Student: The target is an RNA polymerase sigma-70 region 2 domain-containing protein from Streptomyces.

Target sequence: MKSTDTPARRPGSLDDLLVKVGRGDRDAFGQLYDRITPLLLSRRQVGGATPDEAADQVRAGLVRLWRDAPGYPPGSGAMAWIWHHSHP

Starting minibinder: SKKKEKEAKKIQKAFKKLLERLKKEGLIDPDEVVKEVRKAFKKVEKNNKENFRKILLKFEVYVIILVEEGDEDDIESLVKEFVERFKRAIESA

Predicted complex (target, then binder):
């Protein structure tokens, strides 16, 4: 049964994935990883990081994102929140 | 091919050795796990750097998360899953 009475959340949205990640859902984290990591790597390389430096920085940022996700306020703007919480 | 099979076996052997060391010592430092995995993959990455980097980065993030949450028993399952992902990446190159 799909939950349609939660208007701020849609299945598979970044908001839905991030809420699940905050609850410890590792499958949701893997899906989130796949969607955002190319953008996070690009951010580092545009900022001047070598490919190896970018990978190290993104790894640290993704670990931080996992740690911070329990504090994500549902419906508050997932991409902006991810952007600010995925720095090393 | 025989070259791809040799590469996959080197990866699998390196992960087995890492797991045996972690179990024997009883202490898991995620930074040391990352260093050992990267060392093993330097020997394999020549022909498939981009694909291996994507898979390797995901593995490294999950190892750190599992260790920090005290779910170290899950590392063996993670290793088995990612060995298969690496084998697939080698075969598809």
């Amino acid at each position: 049964m799909k939950s349609t009475d939660t208007p701020a959340r849609r299945p598979g949205s970044l908001d839905d994935l991030l809420v699940k990640v905050g609850r410890g859902d590792r499958d949701a984290f893997g899906q989130l990883y796949d969607r955002i990591t190319p953008l996070l790597l690009s951010r580092r390389q545009v900022g001047g990081a070598t490919p190896d430096e970018a990978a190290d920085q993104v790894r640290a940022g993704l670990v931080r994102l996992w740690r911070d996700a329990p504090g994500y306020p549902p419906g508050s703007g997932a991409m902006a929140w991810i952007w600010h919480h995925s720095h090393p | 091919s025989k070259k791809k099979e040799k590469e996959a076996k080197k990866i699998q052997k390196a992960f087995k050795k890492l797991l045996e060391r972690l179990k024997k010592e009883g202490l898991i430092d995620p930074d040391e796990v990352v260093k050992e995995v990267r060392k093993a993959f330097k020997k394999v990455e020549k022909n498939n750097k981009e694909n291996f980097r994507k898979i390797l980065l995901k593995f490294e993030v999950y190892v750190i998360i599992l260790v920090e949450e005290g779910d170290e028993d899950d590392i063996e399952s993670l290793v088995k899953e990612f060995v298969e992902r690496f084998k697939r990446a080698i075969e598809s190159a």

Tutor: Every effect rests on a prediction of the complex, so structures and outcomes are computed, not measured.

Student: The first candidate is Arg38Ile/Ile64Met/Glu68Asp. Binder Arg38 and Glu68 form salt bridges with target Asp56 and Arg67, and Ile64 rests against target Arg59 and Val63. Is this bad news for predicted binding?

Tutor: Yes, very bad news. No reliable binding arrangement emerges. Disturbing both salt bridges may contribute, but the edits cannot be separated.

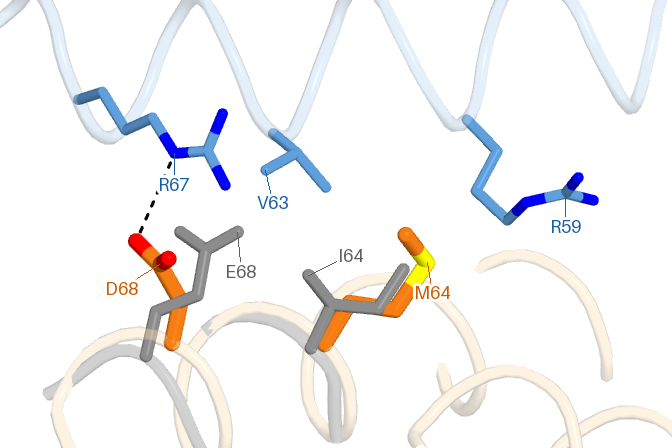
Ile64Met/Glu68Asp near target Arg59, Val63 and Arg67, with old side chains gray, new ones orange and target residues blue. Throughout, dashed lines are the polar contacts of just the one model drawn; some don't hold up in repeat predictions, and the text doesn't count them.

Student: Binder Glu60, in helix 3, pairs with target Arg59. How does Glu60Asn affect the computed favourability of binding?

Tutor: It is about the same. Asparagine still touches target Arg59, which may suffice here, although this salt bridge and that of binder Arg38 disappear. The starting design remains the current lead.

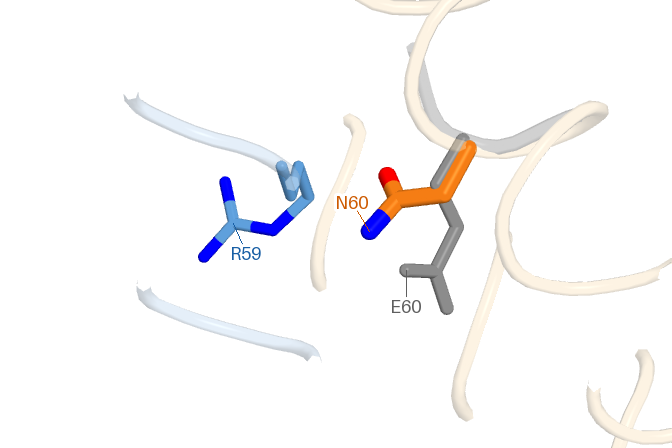
Glu60Asn beside target Arg59.

Student: Binder Leu57 lies against target Tyr33 and Arg59. How does Leu57Trp alter the modelled interaction?

Tutor: It is diminished. Tryptophan touches target Ala55 instead, and binder Lys54 loses its backbone hydrogen bond to target Tyr33. The double ring is probably too bulky for leucine's place.

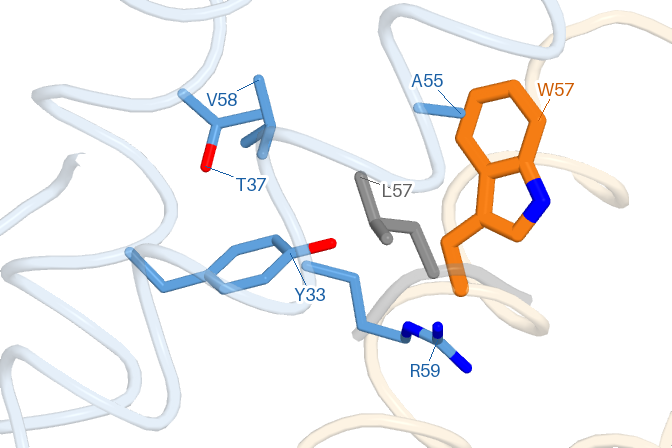
Leu57Trp among target Tyr33, Ala55 and Arg59.

Student: Binder Arg38 pairs with target Asp56, Lys58 meets target Gly30, Tyr33 and Asp34, and Glu69 meets target Arg26 and Trp66. Does Arg38Thr/Lys58Leu/Glu69Leu reduce predicted affinity?

Tutor: Yes, greatly, and the binder cannot be placed with confidence. Removing three salt bridges together is a plausible cause.

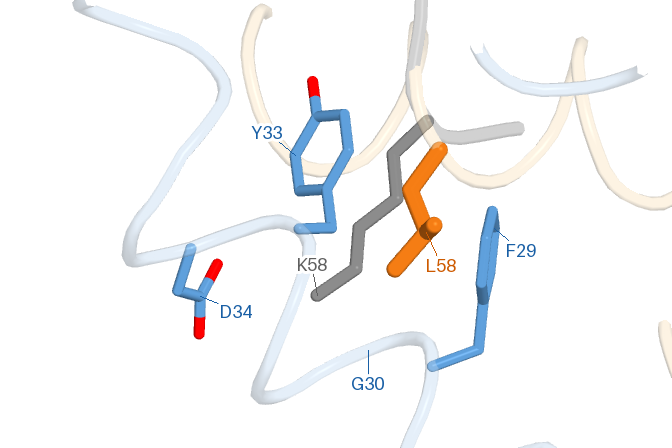
Lys58Leu near target Gly30, Tyr33 and Asp34.

Student: Is Leu57Phe, replacing that leucine beside target Tyr33 and Arg59, bad news for predicted binding?

Tutor: Yes, it is. Phenylalanine keeps both neighbours and adds target Ala55 and Val58, but binder Lys54 again loses its backbone hydrogen bond. Both aromatic replacements may push the helix out of position.

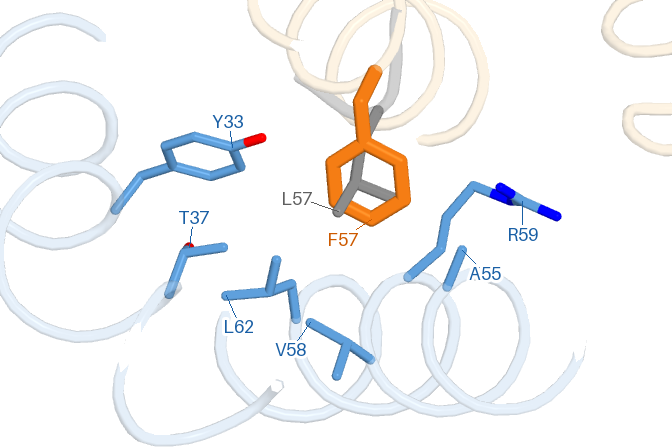
Leu57Phe among target Tyr33, Ala55, Val58 and Arg59.

Student: Binder Arg53 has no stable partner, while Lys58 and Glu68 pair with target Asp34 and Arg67. What does Arg53Met/Lys58Tyr/Glu68Asn do to the computed favourability of binding?

Tutor: It goes down sharply, leaving no trustworthy arrangement. The missing charge pairs may be responsible, though no single edit can be blamed.

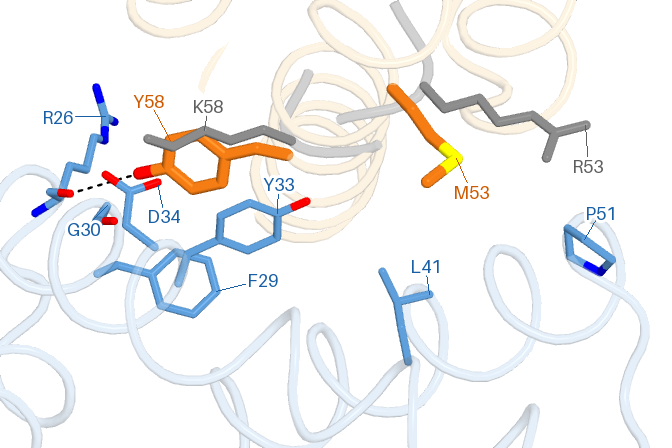
Arg53Met/Lys58Tyr near target Tyr33, Asp34, Leu41 and Pro51.

Student: Next is Ala14Val/Lys54Leu/Tyr62Phe. Binder Ala14 has no steady target contact, and Lys54 has its backbone bond to target Tyr33. Binder Tyr62 touches target Arg26 and Phe29 and hydrogen-bonds to the backbone of Arg26 and Gly30. How does the modelled interaction change?

Tutor: It is greatly enhanced, and this becomes the current lead. Binder Phe62 lies against target Arg26, Phe29 and Gly30, Leu54 keeps the backbone bond, and Val14 makes no lasting contact. The patch may prefer a plain ring, since burying a hydroxyl costs its bonds to water, but any of the three edits could contribute.

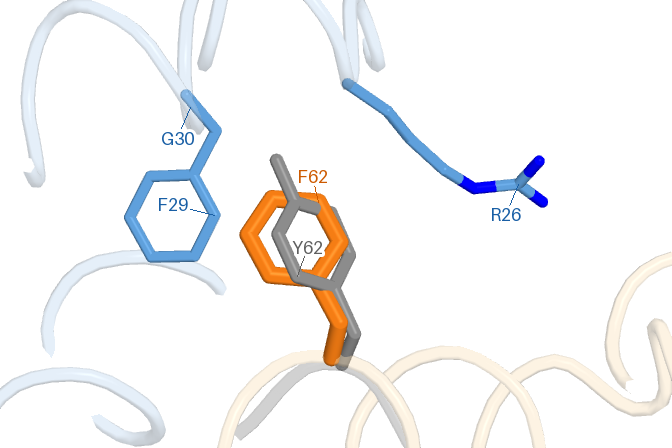
Tyr62Phe beside target Arg26, Phe29 and Gly30.

Student: Binder Glu36, in helix 2, has no regular target partner. Does Glu36Asp reduce predicted affinity?

Tutor: No, it leaves it about as is, and the edit is not kept. Aspartate preserves the charge and also finds no partner, which probably explains it.

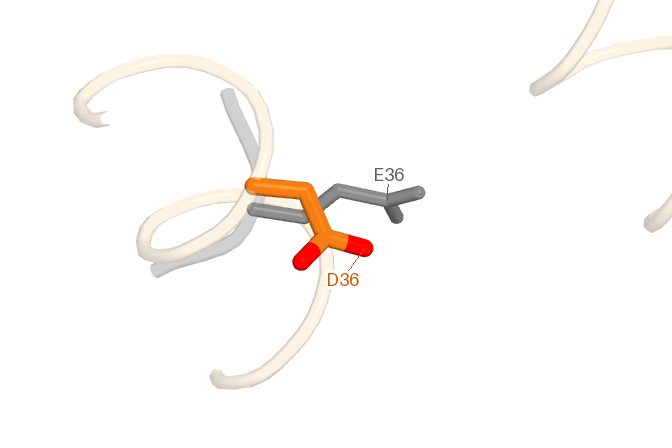
Glu36Asp, with no target residue close enough to draw.

Student: Binder Val34, also in helix 2, touches target Arg59. Is Val34Thr bad news for predicted binding?

Tutor: Yes. Threonine loses that contact. It is similar in size, so its hydroxyl probably suits the arginine's hydrocarbon stem less well than a methyl does.

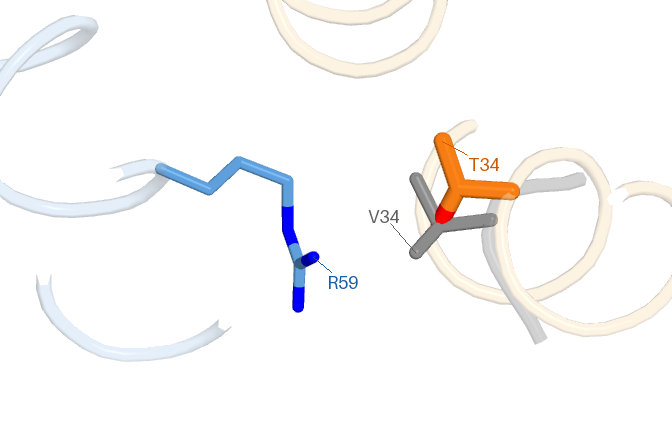
Val34Thr near target Arg59.

Student: Binder Lys58 pairs with target Asp34, Val61 nestles among target Phe29, Arg59 and Leu62, and Phe62 covers target Arg26, Phe29 and Gly30. How does Lys58His/Val61Ala/Phe62Leu affect the computed favourability of binding?

Tutor: It drops steeply. Histidine loses the salt bridge, alanine only grazes the target, and the new leucine keeps just target Phe29. Looser packing and lost charge pairing probably add up.

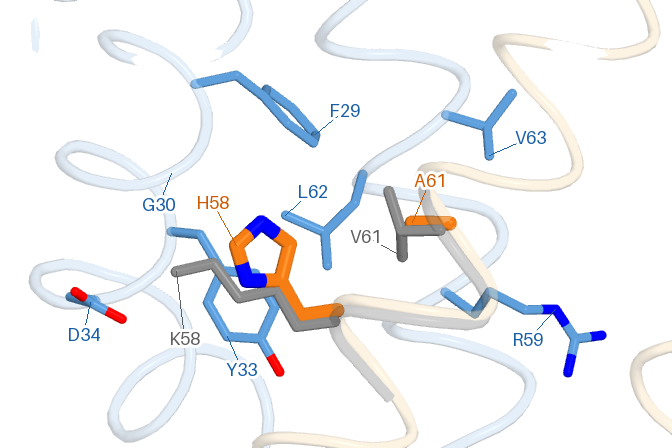
Lys58His/Val61Ala near target Phe29, Asp34, Arg59 and Leu62.

Student: Binder Leu66 leans on target Arg26. How does Leu66Trp alter the modelled interaction?

Tutor: It is diminished. Tryptophan hardly reaches that arginine, and binder Leu57 loses contact with target Val58. The larger ring may disturb how the helix sits.

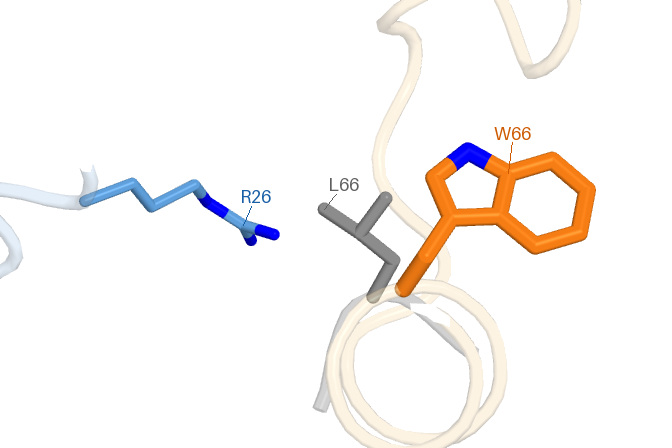
Leu66Trp beside target Arg26.

Student: In the current lead, binder Glu60 both lies against target Arg59 and forms a salt bridge with it. Does Glu60Asp reduce predicted affinity?

Tutor: Yes, greatly. Aspartate touches the arginine but seems too short for the bridge, and binder Val34 and Leu57 each lose a contact. Since the equally short asparagine is tolerated in the starting design, the cost may depend on the surrounding design.

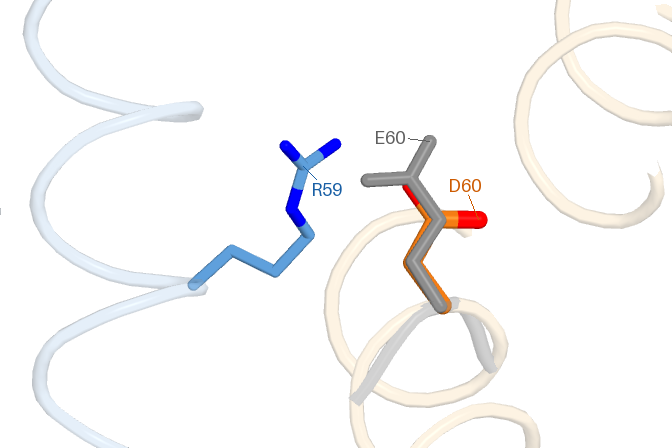
Glu60Asp beside target Arg59.

Student: Is Glu60Gln, at that same partner of target Arg59, bad news for predicted binding?

Tutor: Yes, though less so. Glutamine stays against the arginine, with a hydrogen bond replacing the salt bridge. In this lead, both reach and charge appear to matter.

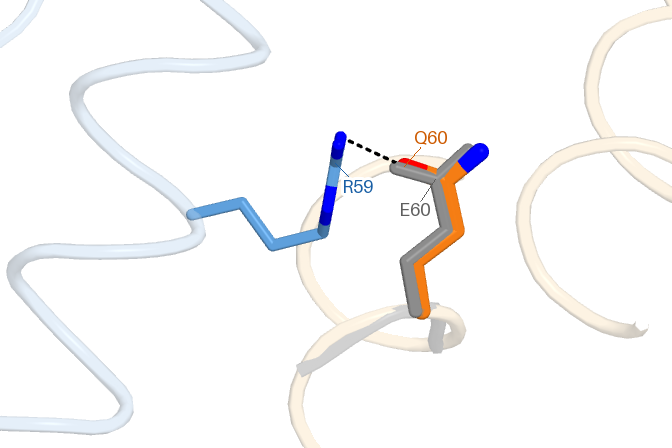
Glu60Gln beside target Arg59.

Student: Binder Val61, Phe62 and Ile65 all touch target Phe29, and Ile65 also meets target Trp66. How does Val61Lys/Phe62Trp/Ile65Phe affect the computed favourability of binding?

Tutor: It falls a long way, with no dependable placement of the binder. A charge and two larger side chains probably overload this hydrophobic patch.

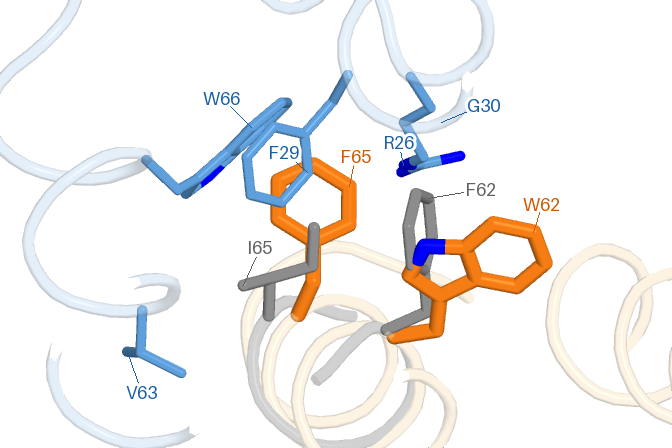
Phe62Trp/Ile65Phe laid onto the earlier design's pose, near target Arg26, Phe29 and Trp66.

Student: Binder Arg38 pairs with target Asp56 but sits near the like charge of target Arg59. How does Arg38Trp alter the modelled interaction?

Tutor: It is greatly diminished. Tryptophan finds no stable contact, and binder Val34 comes away from target Arg59. Any relief from repulsion is apparently outweighed by the lost bridge or the added bulk.

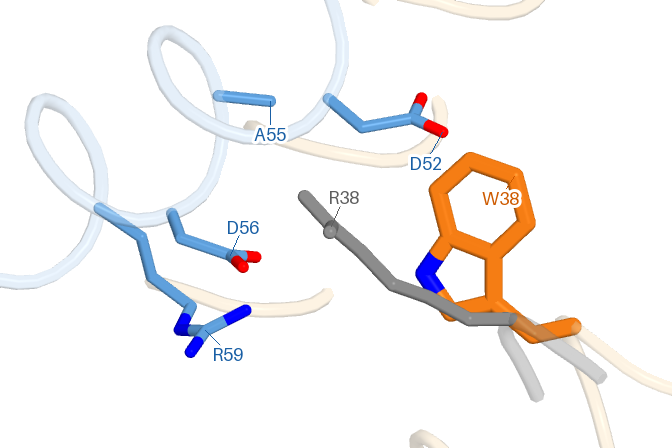
Arg38Trp near target Asp56 and Arg59.

Student: Binder Ala8 has no steady target contact, Leu54 has a backbone bond to target Tyr33, and Glu69 touches and hydrogen-bonds to target Trp66. Does Ala8Val/Leu54Lys/Glu69Gln reduce predicted affinity?

Tutor: Yes, it does. Binder Val8 has no partner, Lys54 only brushes target Tyr33, and Gln69 bonds to target Arg26 instead. Binder Leu57 also leaves target Tyr33, so loosening there may outweigh a new salt bridge from binder Arg53 to target Asp52.

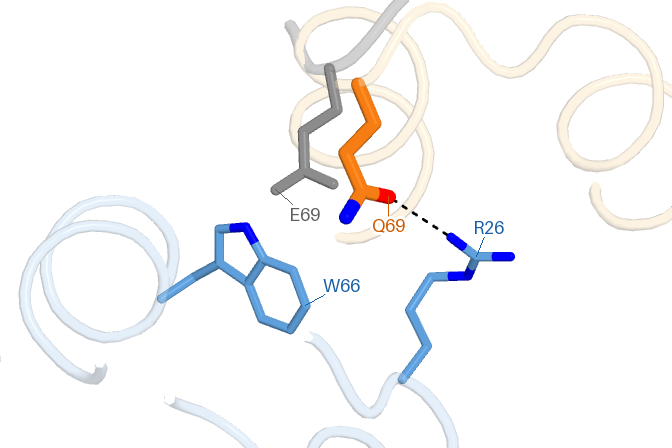
Glu69Gln near target Arg26 and Trp66.

Student: Is Ala8Val alone, at that helix 1 position without a target partner, bad news for predicted binding?

Tutor: No, it's good news, and this becomes the current lead. Valine has no steady partner either, so direct contacts do not explain the gain. The previous candidate's loss probably comes from its other edits.

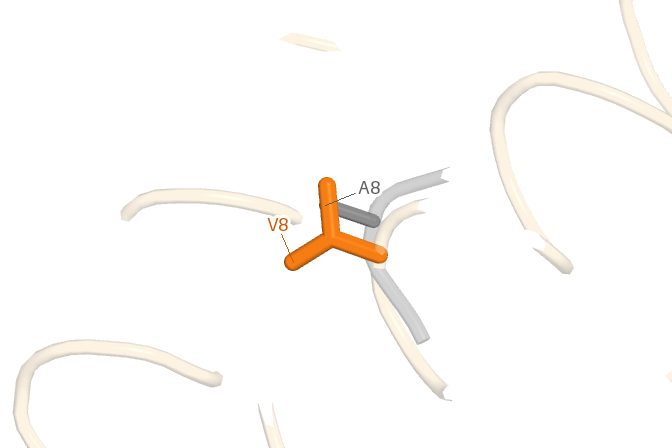
Ala8Val, with no target residue close enough to draw.

Student: Binder Arg53 now skims target Gln45 and Pro51, Leu57 fits among target Tyr33, Leu41, Val58 and Arg59, and Glu69 bonds to target Trp66. How does Arg53Ile/Leu57Thr/Glu69Gln affect the computed favourability of binding?

Tutor: It goes down. Binder Ile53 meets target Pro51, Gln69 meets target Arg26 and Trp66, and binder Leu54 gains contacts. However, the smaller, polar threonine loses target Leu41 and Val58, which may be the main cost.

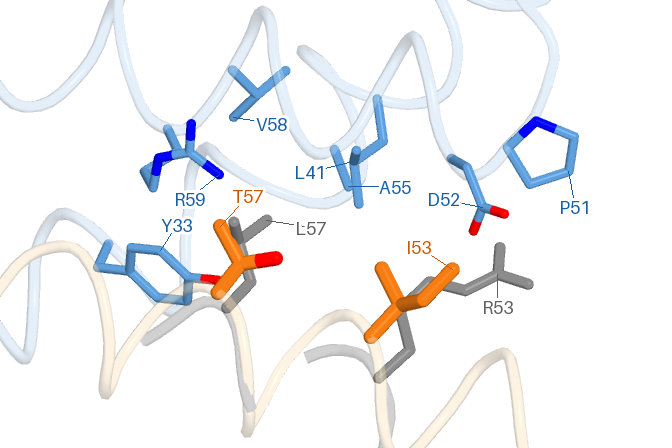
Arg53Ile/Leu57Thr near target Tyr33, Leu41, Pro51 and Val58.

Student: Binder Glu69 bonds to target Trp66, while Glu84 and Arg85 in helix 4 lack stable target contacts. Does Glu69Gln/Glu84Lys/Arg85Lys reduce predicted affinity?

Tutor: No, it stays about the same, so the current lead stands. Glutamine hydrogen-bonds to target Arg26 and rests on target Trp66, and neither lysine finds a partner. Glu69Gln thus seems tolerable, which points to Leu54Lys as the likelier liability in their earlier combination.

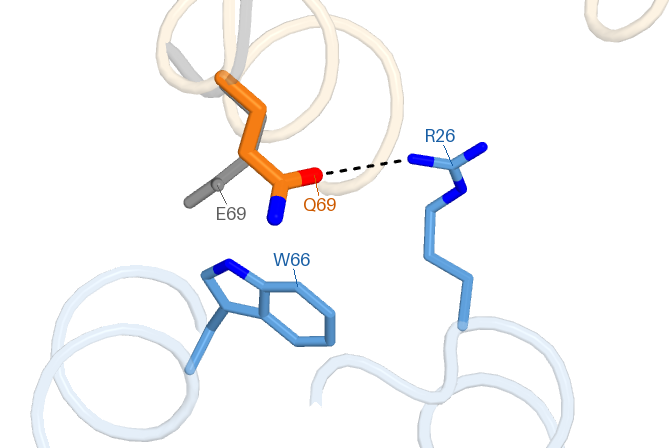
Glu69Gln beside target Arg26 and Trp66.

Student: Which design is best overall, and what does this target want?

Tutor: The best carries Ala8Val/Ala14Val/Lys54Leu/Tyr62Phe and is predicted to bind far better than the start, with a confidently modelled interface.

Final sequence: SKKKEKEVKKIQKVFKKLLERLKKEGLIDPDEVVKEVRKAFKKVEKNNKENFRLILLKFEVFVIILVEEGDEDDIESLVKEFVERFKRAIESA

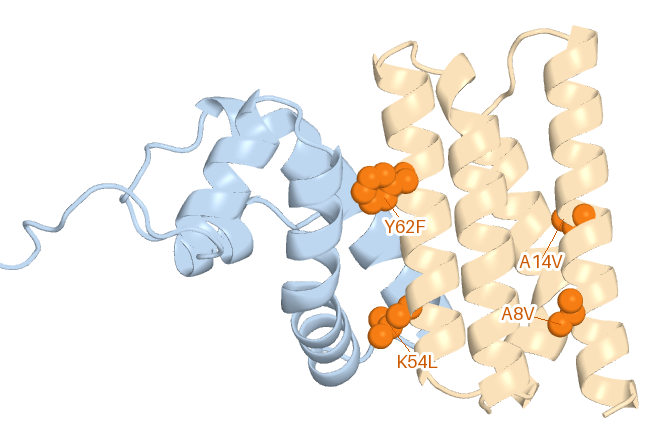
The final complex, with the target pale blue, the binder pale orange and side chains that differ from the start as orange spheres.

Tutor: The predictions favor an interface carried by binder helix 3, with closely fitting hydrophobic side chains. Leu57 sits by target Tyr33, while Val61, Phe62 and Ile65 surround target Phe29. Ile64 meets target Val63, and Leu66 meets target Arg26. Val34 adds support from helix 2 against target Arg59.

Around that core, they favor complementary charges: binder Lys58 with target Asp34, Glu60 with target Arg59, Glu68 with target Arg67, and the untested Asp71 and Asp74 with target Arg26. Binder Arg38 is worth keeping, although its salt bridge is absent from the final model, whereas position 69 seems to accept glutamine. Binder Val8 helps without steady target contact, and Val14, Leu54 and Phe62 are favored as a group.

The predictions argue against aromatic residues at binder position 57, tryptophan at 38 or 66, threonine at 34, and shortening or neutralizing Glu60 in the improved design. They also disfavor disturbing several salt bridges together, and combined edits that shrink or crowd the hydrophobic core.